Q: The target is the probable transcription termination protein NusA from Halococcus morrhuae: MRVTLSDTALRHIALFEDVTGASAVDCLVDDDRVCFLVATGEMSDAIGPDGTTVEQVEERLDKRVSLVENADTAELFVANALAPAVVHNVTISENASTVAYAEVDRADTGVAIGRDGETIETARRLAERQFDIDDIELA

The starting antibody Fv, with its heavy chain (HC) and light chain (LC) each numbered sequentially, is: VH: EVQLVQSGAEVKKPGSSVKVSCKASGGTFSRYAIGWVRQAPGQGLEWMGGIIPDLGRADYAQKFQGRVTITADESTTTAYMELSGLTSDDTAVYYCARDYYGSGFDYWGQGTTVTVSS VL: EIVLTQSPDFQSVTPKEKVTITCRASQRIGSYLHWYQQKPDQPPKLLIKYASQSISGVPSRFSGSGSGTDFTLTINGLEAEDAGTYYCHQSYSLPWTFGPGTKVDIK

Here is the predicted structure of the unmutated complex.
Amino acid sequence: MRVTLSDTALRHIALFEDVTGASAVDCLVDDDRVCFLVATGEMSDAIGPDGTTVEQVEERLDKRVSLVENADTAELFVANALAPAVVHNVTISENASTVAYAEVDRADTGVAIGRDGETIETARRLAERQFDIDDIELA
Amino acid sequence: EVQLVQSGAEVKKPGSSVKVSCKASGGTFSRYAIGWVRQAPGQGLEWMGGIIPDLGRADYAQKFQGRVTITADESTTTAYMELSGLTSDDTAVYYCARDYYGSGFDYWGQGTTVTVSS
Amino acid sequence: EIVLTQSPDFQSVTPKEKVTITCRASQRIGSYLHWYQQKPDQPPKLLIKYASQSISGVPSRFSGSGSGTDFTLTINGLEAEDAGTYYCHQSYSLPWTFGPGTKVDIK
Repeated sequence: MRVTLSDTALRHIALFEDVTGASAVDCLVDDDRVCFLVATGEMSDAIGPDGTTVEQVEERLDKRVSLVENADTAELFVANALAPAVVHNVTISENASTVAYAEVDRADTGVAIGRDGETIETARRLAERQFDIDDIELA
Repeated sequence: EVQLVQSGAEVKKPGSSVKVSCKASGGTFSRYAIGWVRQAPGQGLEWMGGIIPDLGRADYAQKFQGRVTITADESTTTAYMELSGLTSDDTAVYYCARDYYGSGFDYWGQGTTVTVSS
Repeated sequence: EIVLTQSPDFQSVTPKEKVTITCRASQRIGSYLHWYQQKPDQPPKLLIKYASQSISGVPSRFSGSGSGTDFTLTINGLEAEDAGTYYCHQSYSLPWTFGPGTKVDIK
């Protein structure tokens, strides 16, 4: 695969897959939170009924957990990473740098940014790792 | 059935080296870590290090860094642990054990007794 | 490095009674804690993984609980074959470490 996973990320992925039955293709590990890039079509397994399965993962990791659904194209990937914000369109500009411009519903700009900017920063990190996208701008 | 079979007991002099083998059979070799855990007489368990054959990377406990080398040969499904600069404190039973990304050591070798005496 | 401590060091228990063994970690380790049984002259055997997850082929009298820093292994209805030493092991961060062990004898 095109990304390198740390030892910690690999261990968290193994635990995630054991608890949820879903597959993770990437894992971002921070001091107090973890984000899993979940294989396409497996988000409901990862979340579980009323979120109980992902809550088990949080308890076992002793960290907050967020989930992003993987996608085959950069445009859909960026939209998934900003979920649940409604994204109307994503345009990729490849000039001096590669920037994804996400047209987010005006009511959802705060959702796309997330608490303390966590959602947009997570989206940027995953997009860089998976698609070599240098930045995401909200339009 | 997964089995881990280790090489036989060894008697070594201080300052020498020992190399213990661990032959895996009955399962997937390359994706599972082989860890090395030792136990001095009457003492507890001590993790020395391990290797994931697919990645070719070994990790070592700091206490053993510089003295231990862990390798794997995928063609023979065998892992090796070599410990150099032996002292009487290295007298122990040495186990290999299989792990999947920190899920616990589910299969263990029979142990290899290494005795270091002058 | 993460230090694991166990309590008690030793327990002598009448058959059919409940055995409780605790393991404490020097920092939070989530549920990255595993339990092993070791009988004399044998390698350890995995009993419980990820603090509370059962292992196929292990009798149901063995259960685990806890997360974070405090963990418990319970043997509900001790049998003679359960005599041995029990170790906890953390796989949260390298180097991996084991607790010092709890010896369980049959009265």

A: All structures and binding changes here are computational predictions, not measurements.

Q: Does binding get worse or better with HC D54I and LC S31K?

A: Worse, the prediction says. LC S31 in CDR-L1 rests against target R60, their backbones hydrogen-bonded, while HC D54 in CDR-H2 has no stable contact. Lysine might be repelled by that arginine, but this candidate cannot be placed reliably.

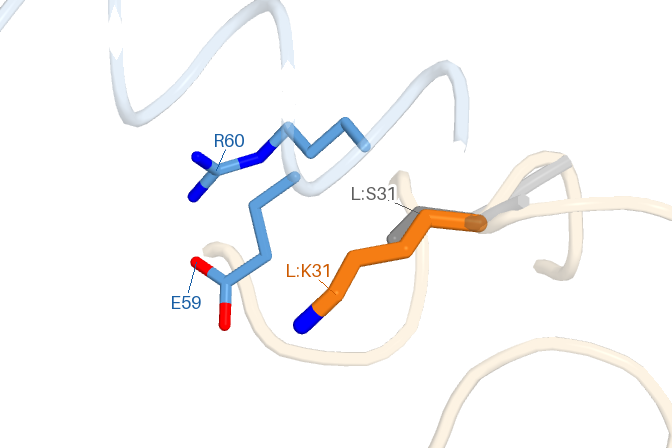
LC S31K near target E59 and R60, with the old side chain gray, the new one orange and target residues blue. The close-ups each come from a single predicted structure, whose polar contacts are dashed; only those that persist from model to model count as bonds in the text.

Q: True or false: HC D54I with LC S93E would outperform the starting design.

A: False, it is predicted to underperform. LC S93 in CDR-L3 only grazes target R11. Glutamate looks like a natural partner for arginine, but the new pose is uncertain, so the contacts leave the loss unexplained.

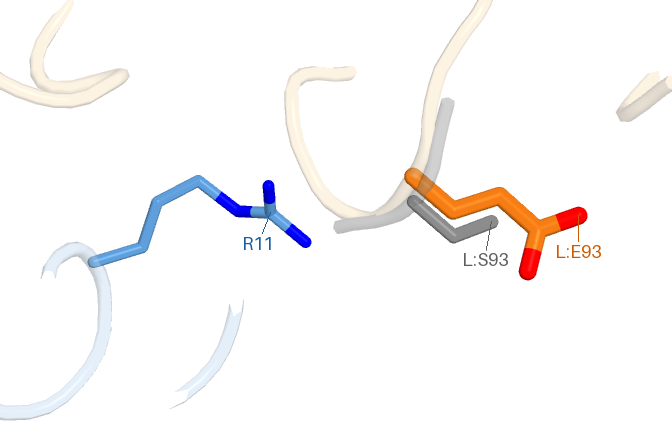
LC S93E near target R11.

Q: True or false: with HC D54I and LC Q53Y, the antibody no longer binds as well as the starting design.

A: False; computed binding is about the same. LC Q53 in CDR-L2 originally hydrogen-bonds to target D18 and R60. Without a dependable pose, it is unclear what tyrosine offers instead. The starting design remains the current lead.

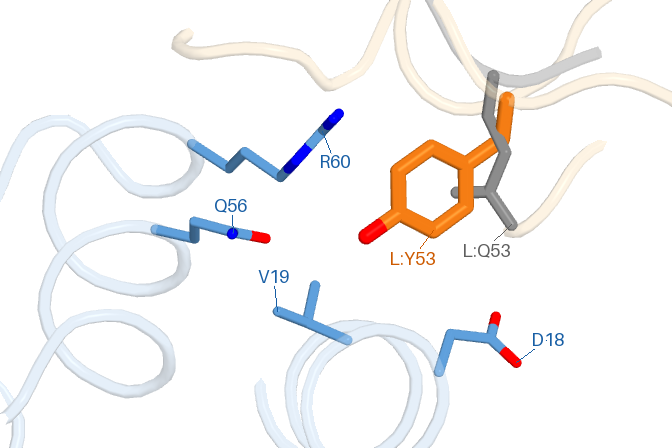
LC Q53Y near target D18, V19, Q56 and R60.

Q: Is binding worse or better with HC G50Y and LC L94T?

A: Far better in the prediction, so this becomes the current lead. HC G50 in CDR-H2 makes no lasting contact, whereas tyrosine reaches target D7, on a helix, and hydrogen-bonds to it. HC R57 gains a hydrogen bond to the target L5 backbone, while LC Q53 loses its bond to target R60. LC position 94 has no consistent contact before or after, so the tyrosine seems the likelier cause, though the mutations arrive together.

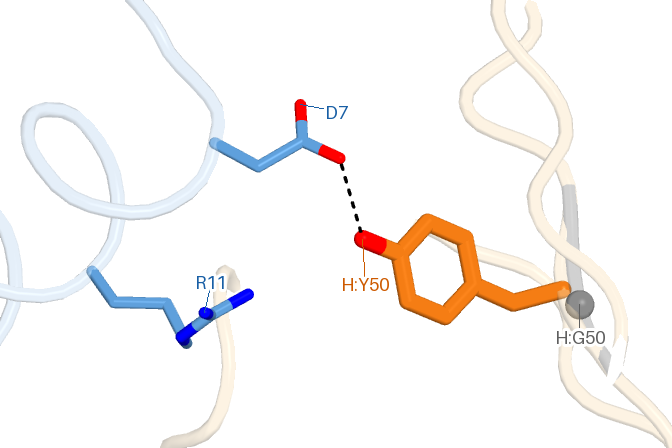
HC G50Y near target D7 and R11.

Q: True or false: HC Y50F, HC D54I and LC T94L would beat the current lead.

A: False, this candidate is expected to fall far short. Phenylalanine lacks the hydroxyl that tyrosine offers target D7. Losing that bond is a plausible cause, but the pose is unreliable and the other mutations may contribute.

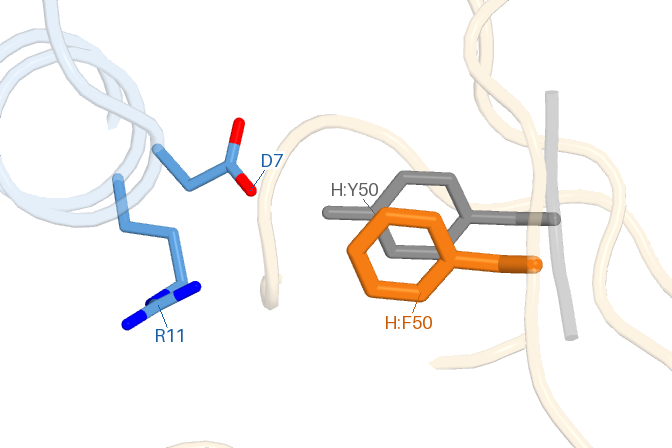
HC Y50F near target D7 and R11.

Q: True or false: with HC L55V, HC Y100M, LC S31Y and LC K49N, binding falls below the current lead's.

A: True, predicted binding is far weaker. In the lead, HC L55 brushes target L10, HC Y100 lies against target A14, LC S31 meets target R60, and framework residue LC K49 forms a salt bridge with target D18. Asparagine gives up that charge pairing, but with no trustworthy pose, the blame cannot be assigned.

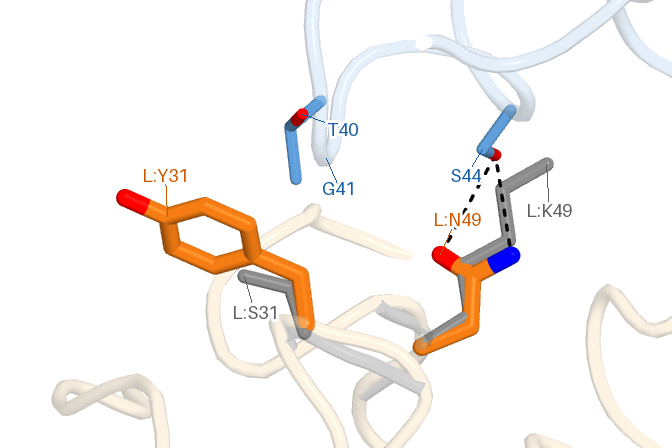
LC S31Y and K49N near target T40, G41 and S44, with the old binder overlaid on the new pose.

Q: Do HC Y50G, HC D54I and LC T94H make binding worse or better?

A: Far worse, as modelled. Glycine removes the side chain that reaches target D7, which again suggests that contact matters. However, LC T94 is also replaced again, and the binding position is unresolved.

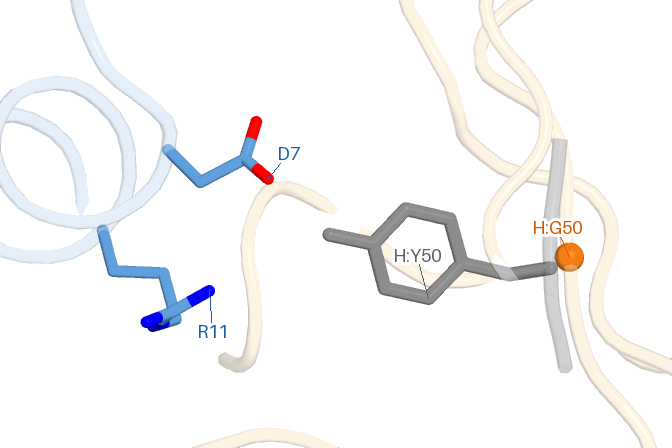
HC Y50G near target D7 and R11.

Q: True or false: HC D54I with LC S52D, S93D and W96Y would outperform the current lead.

A: True, by a large predicted margin, and all four carry forward. Glancing contacts become substantial: LC D52 in CDR-L2 forms a salt bridge with target R60, while in CDR-L3, LC D93 forms one with target R11 and LC Y96 nestles against that same arginine. HC Y101 loses its packing against target A14, and HC I54 stays out of regular contact. Complementing the target's arginines probably helps, though no mutation is isolated.

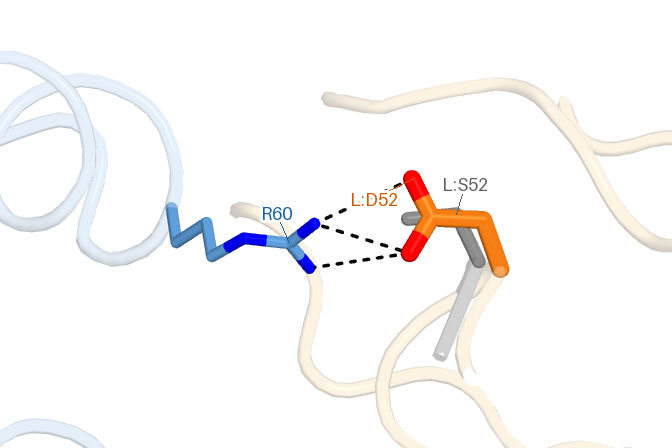
LC S52D near target R60.

Q: True or false: with HC A33Q, HC D59R and LC H89Q, the antibody binds less well than the current lead.

A: False; it is expected to bind about as well, and the lead stands. HC D59 in CDR-H2 puts a negative charge near target D7, whereas arginine lies against D7 and forms a salt bridge. The other positions make no steady contact. The contacts do not explain why this apparently better pairing brings no gain.

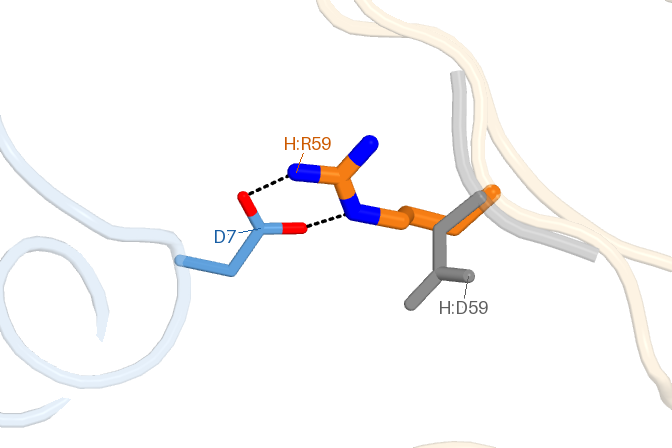
HC D59R near target D7.

Q: Does binding get worse or better with HC Y50K, HC R57E, LC Y92Q and LC Y96D?

A: Most likely neither, by the prediction, so the lead is unchanged. HC K50 forms a salt bridge with target D7 but sits near the like-charged target R11. LC D96 pairs with R11, while LC D93 loses that pairing and LC position 92 loses its backbone hydrogen bond to R11. HC E57 gives up the arginine's bonds to target L5 and D7. Elsewhere, HC I52, L55 and Y100 gain contacts with target D7, L10 and E17, respectively. Gains and losses appear to cancel.

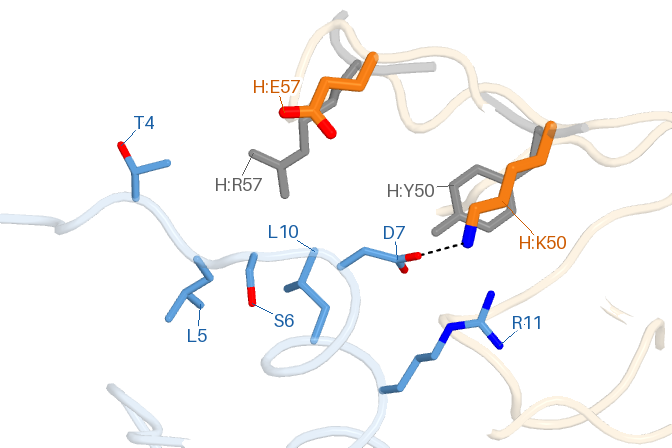
HC Y50K and R57E near target L5, D7, L10 and R11.

Q: True or false: HC Y50R with LC T94L would outperform the current lead.

A: False, computed binding is far worse, with no clear pose. In the lead, HC Y50 hydrogen-bonds to target D7 and R11, and LC T94 skims R11. Arginine might fit poorly there, but charge alone is a doubtful explanation, since the lysine candidate ties. Losing LC T94 may also matter.

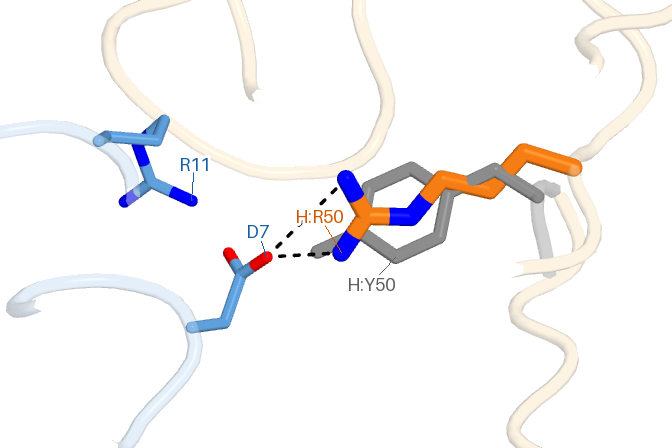
HC Y50R near target D7 and R11.

Q: True or false: with HC G27Y, A33T and D59R, plus LC H89Q and D93E, binding no longer measures up to the current lead's.

A: False; it is predicted to be slightly better, making this the current lead. HC R59 again replaces a like-charge encounter with a salt bridge to target D7, and HC Y100 gains a hydrogen bond to target E17. LC E93 only grazes target R11, losing aspartate's salt bridge. The other mutated positions lack stable contacts. Since HC D59R also appears in a tied candidate, it cannot simply take the credit.

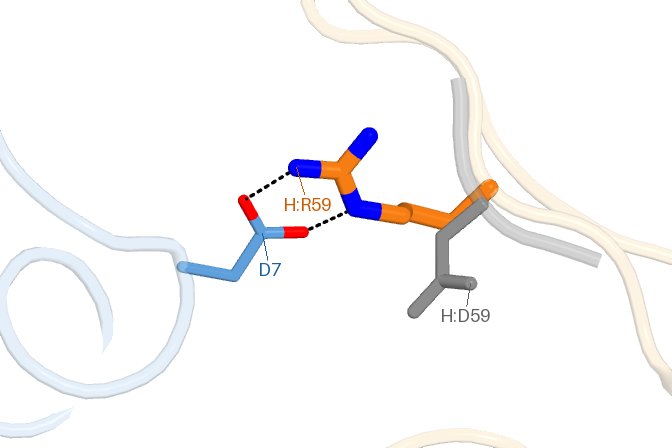
HC D59R near target D7.

Q: Is binding worse or better with LC S31Y alone?

A: Far worse, according to the model. Tyrosine still leans on target R60 and adds a hydrogen bond to target E59, but serine's backbone bond to R60 disappears. Also lost are the LC R28 salt bridge to target D62, the HC R57 bond to target L5, and HC R59's packing against target D7. The bulky ring seems to shift the wider interface.

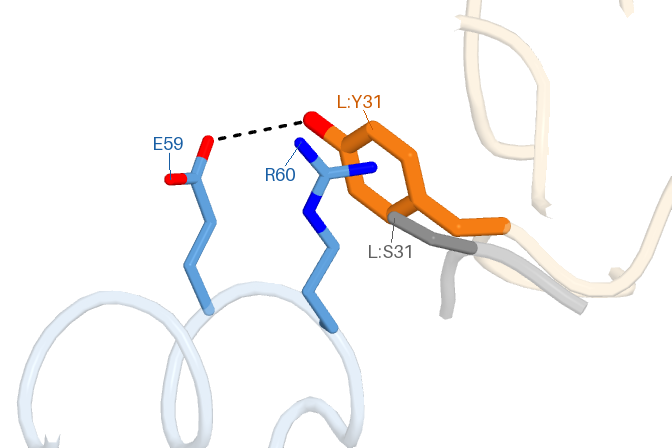
LC S31Y near target E59 and R60.

Q: True or false: LC R28Y would outperform the current lead.

A: False, it is predicted to bind far less well. LC R28 in CDR-L1 forms a salt bridge with D62 in a target loop, which neutral tyrosine cannot preserve. That probably explains the drop, although the new pose is uncertain.

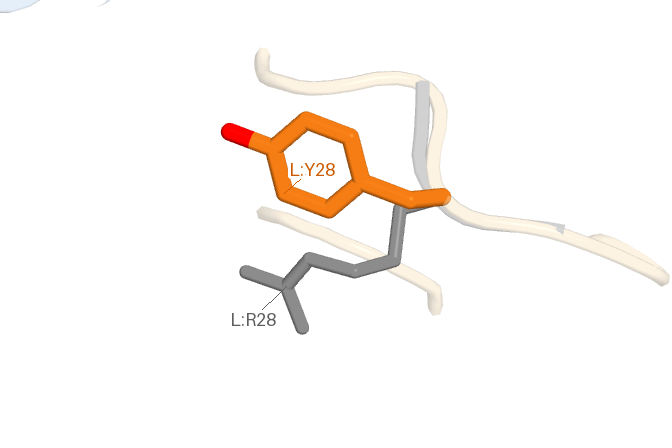
LC R28Y, with the old binder overlaid on the new pose and no target residue close enough to draw.

Q: True or false: with HC T33N, A58T and D99E, the antibody binds less well than the current lead.

A: False; modelled binding is about equal, so the lead stays. None of these heavy-chain CDR positions holds a target contact before or after. Hydrogen bonds appear from HC Y50 to target R11 and from LC Y32 to the target H12 backbone, while HC Y100 loses its bond to target E17.

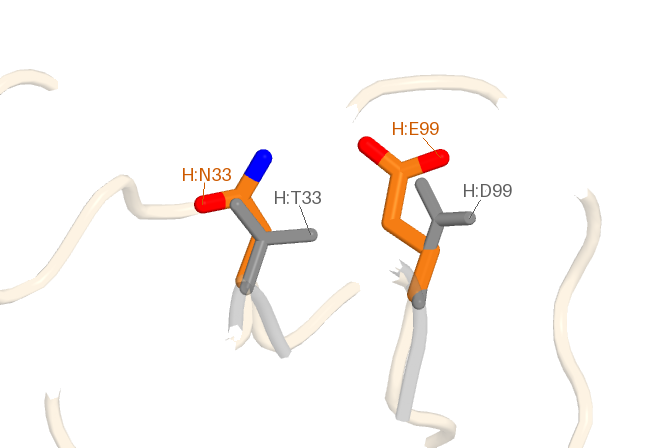
HC T33N and D99E, with no target residue close enough to draw.

Q: Which design comes out best overall?

A: The one carrying HC G27Y, A33T, G50Y, D54I and D59R with LC S52D, H89Q, S93E, L94T and W96Y. It has a confidently modelled interface and is predicted to bind far better than the start: VH: EVQLVQSGAEVKKPGSSVKVSCKASGYTFSRYTIGWVRQAPGQGLEWMGYIIPILGRARYAQKFQGRVTITADESTTTAYMELSGLTSDDTAVYYCARDYYGSGFDYWGQGTTVTVSS VL: EIVLTQSPDFQSVTPKEKVTITCRASQRIGSYLHWYQQKPDQPPKLLIKYADQSISGVPSRFSGSGSGTDFTLTINGLEAEDAGTYYCQQSYETPYTFGPGTKVDIK

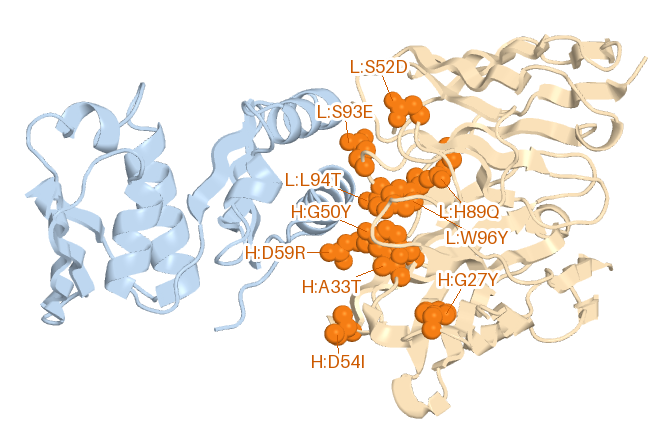
The final complex, with the target pale blue, the binder pale orange and side chains that differ from the start as orange spheres.

Q: What does this target want from a binder?

A: The predictions favor complementary charges supported by tyrosines. Target D7 takes a hydrogen bond from HC Y50 and salt bridges from HC R57 and R59, although a candidate with HC K50 and E57 ties an earlier lead. Target D62 and D18 pair with positive LC R28 and K49, and target R60 with negative LC D52. Target R11 meets LC Y96 and the CDR-L3 backbone. LC Y32 and Y50 and HC Y100 and Y101 cover the helical surface around target L10, H12, A14 and L15.

The clearest things to avoid are tyrosine in place of the small LC S31 or the charged LC R28. The predictions also favor keeping HC Y50 and LC T94 together, since every candidate that replaces both fares far worse.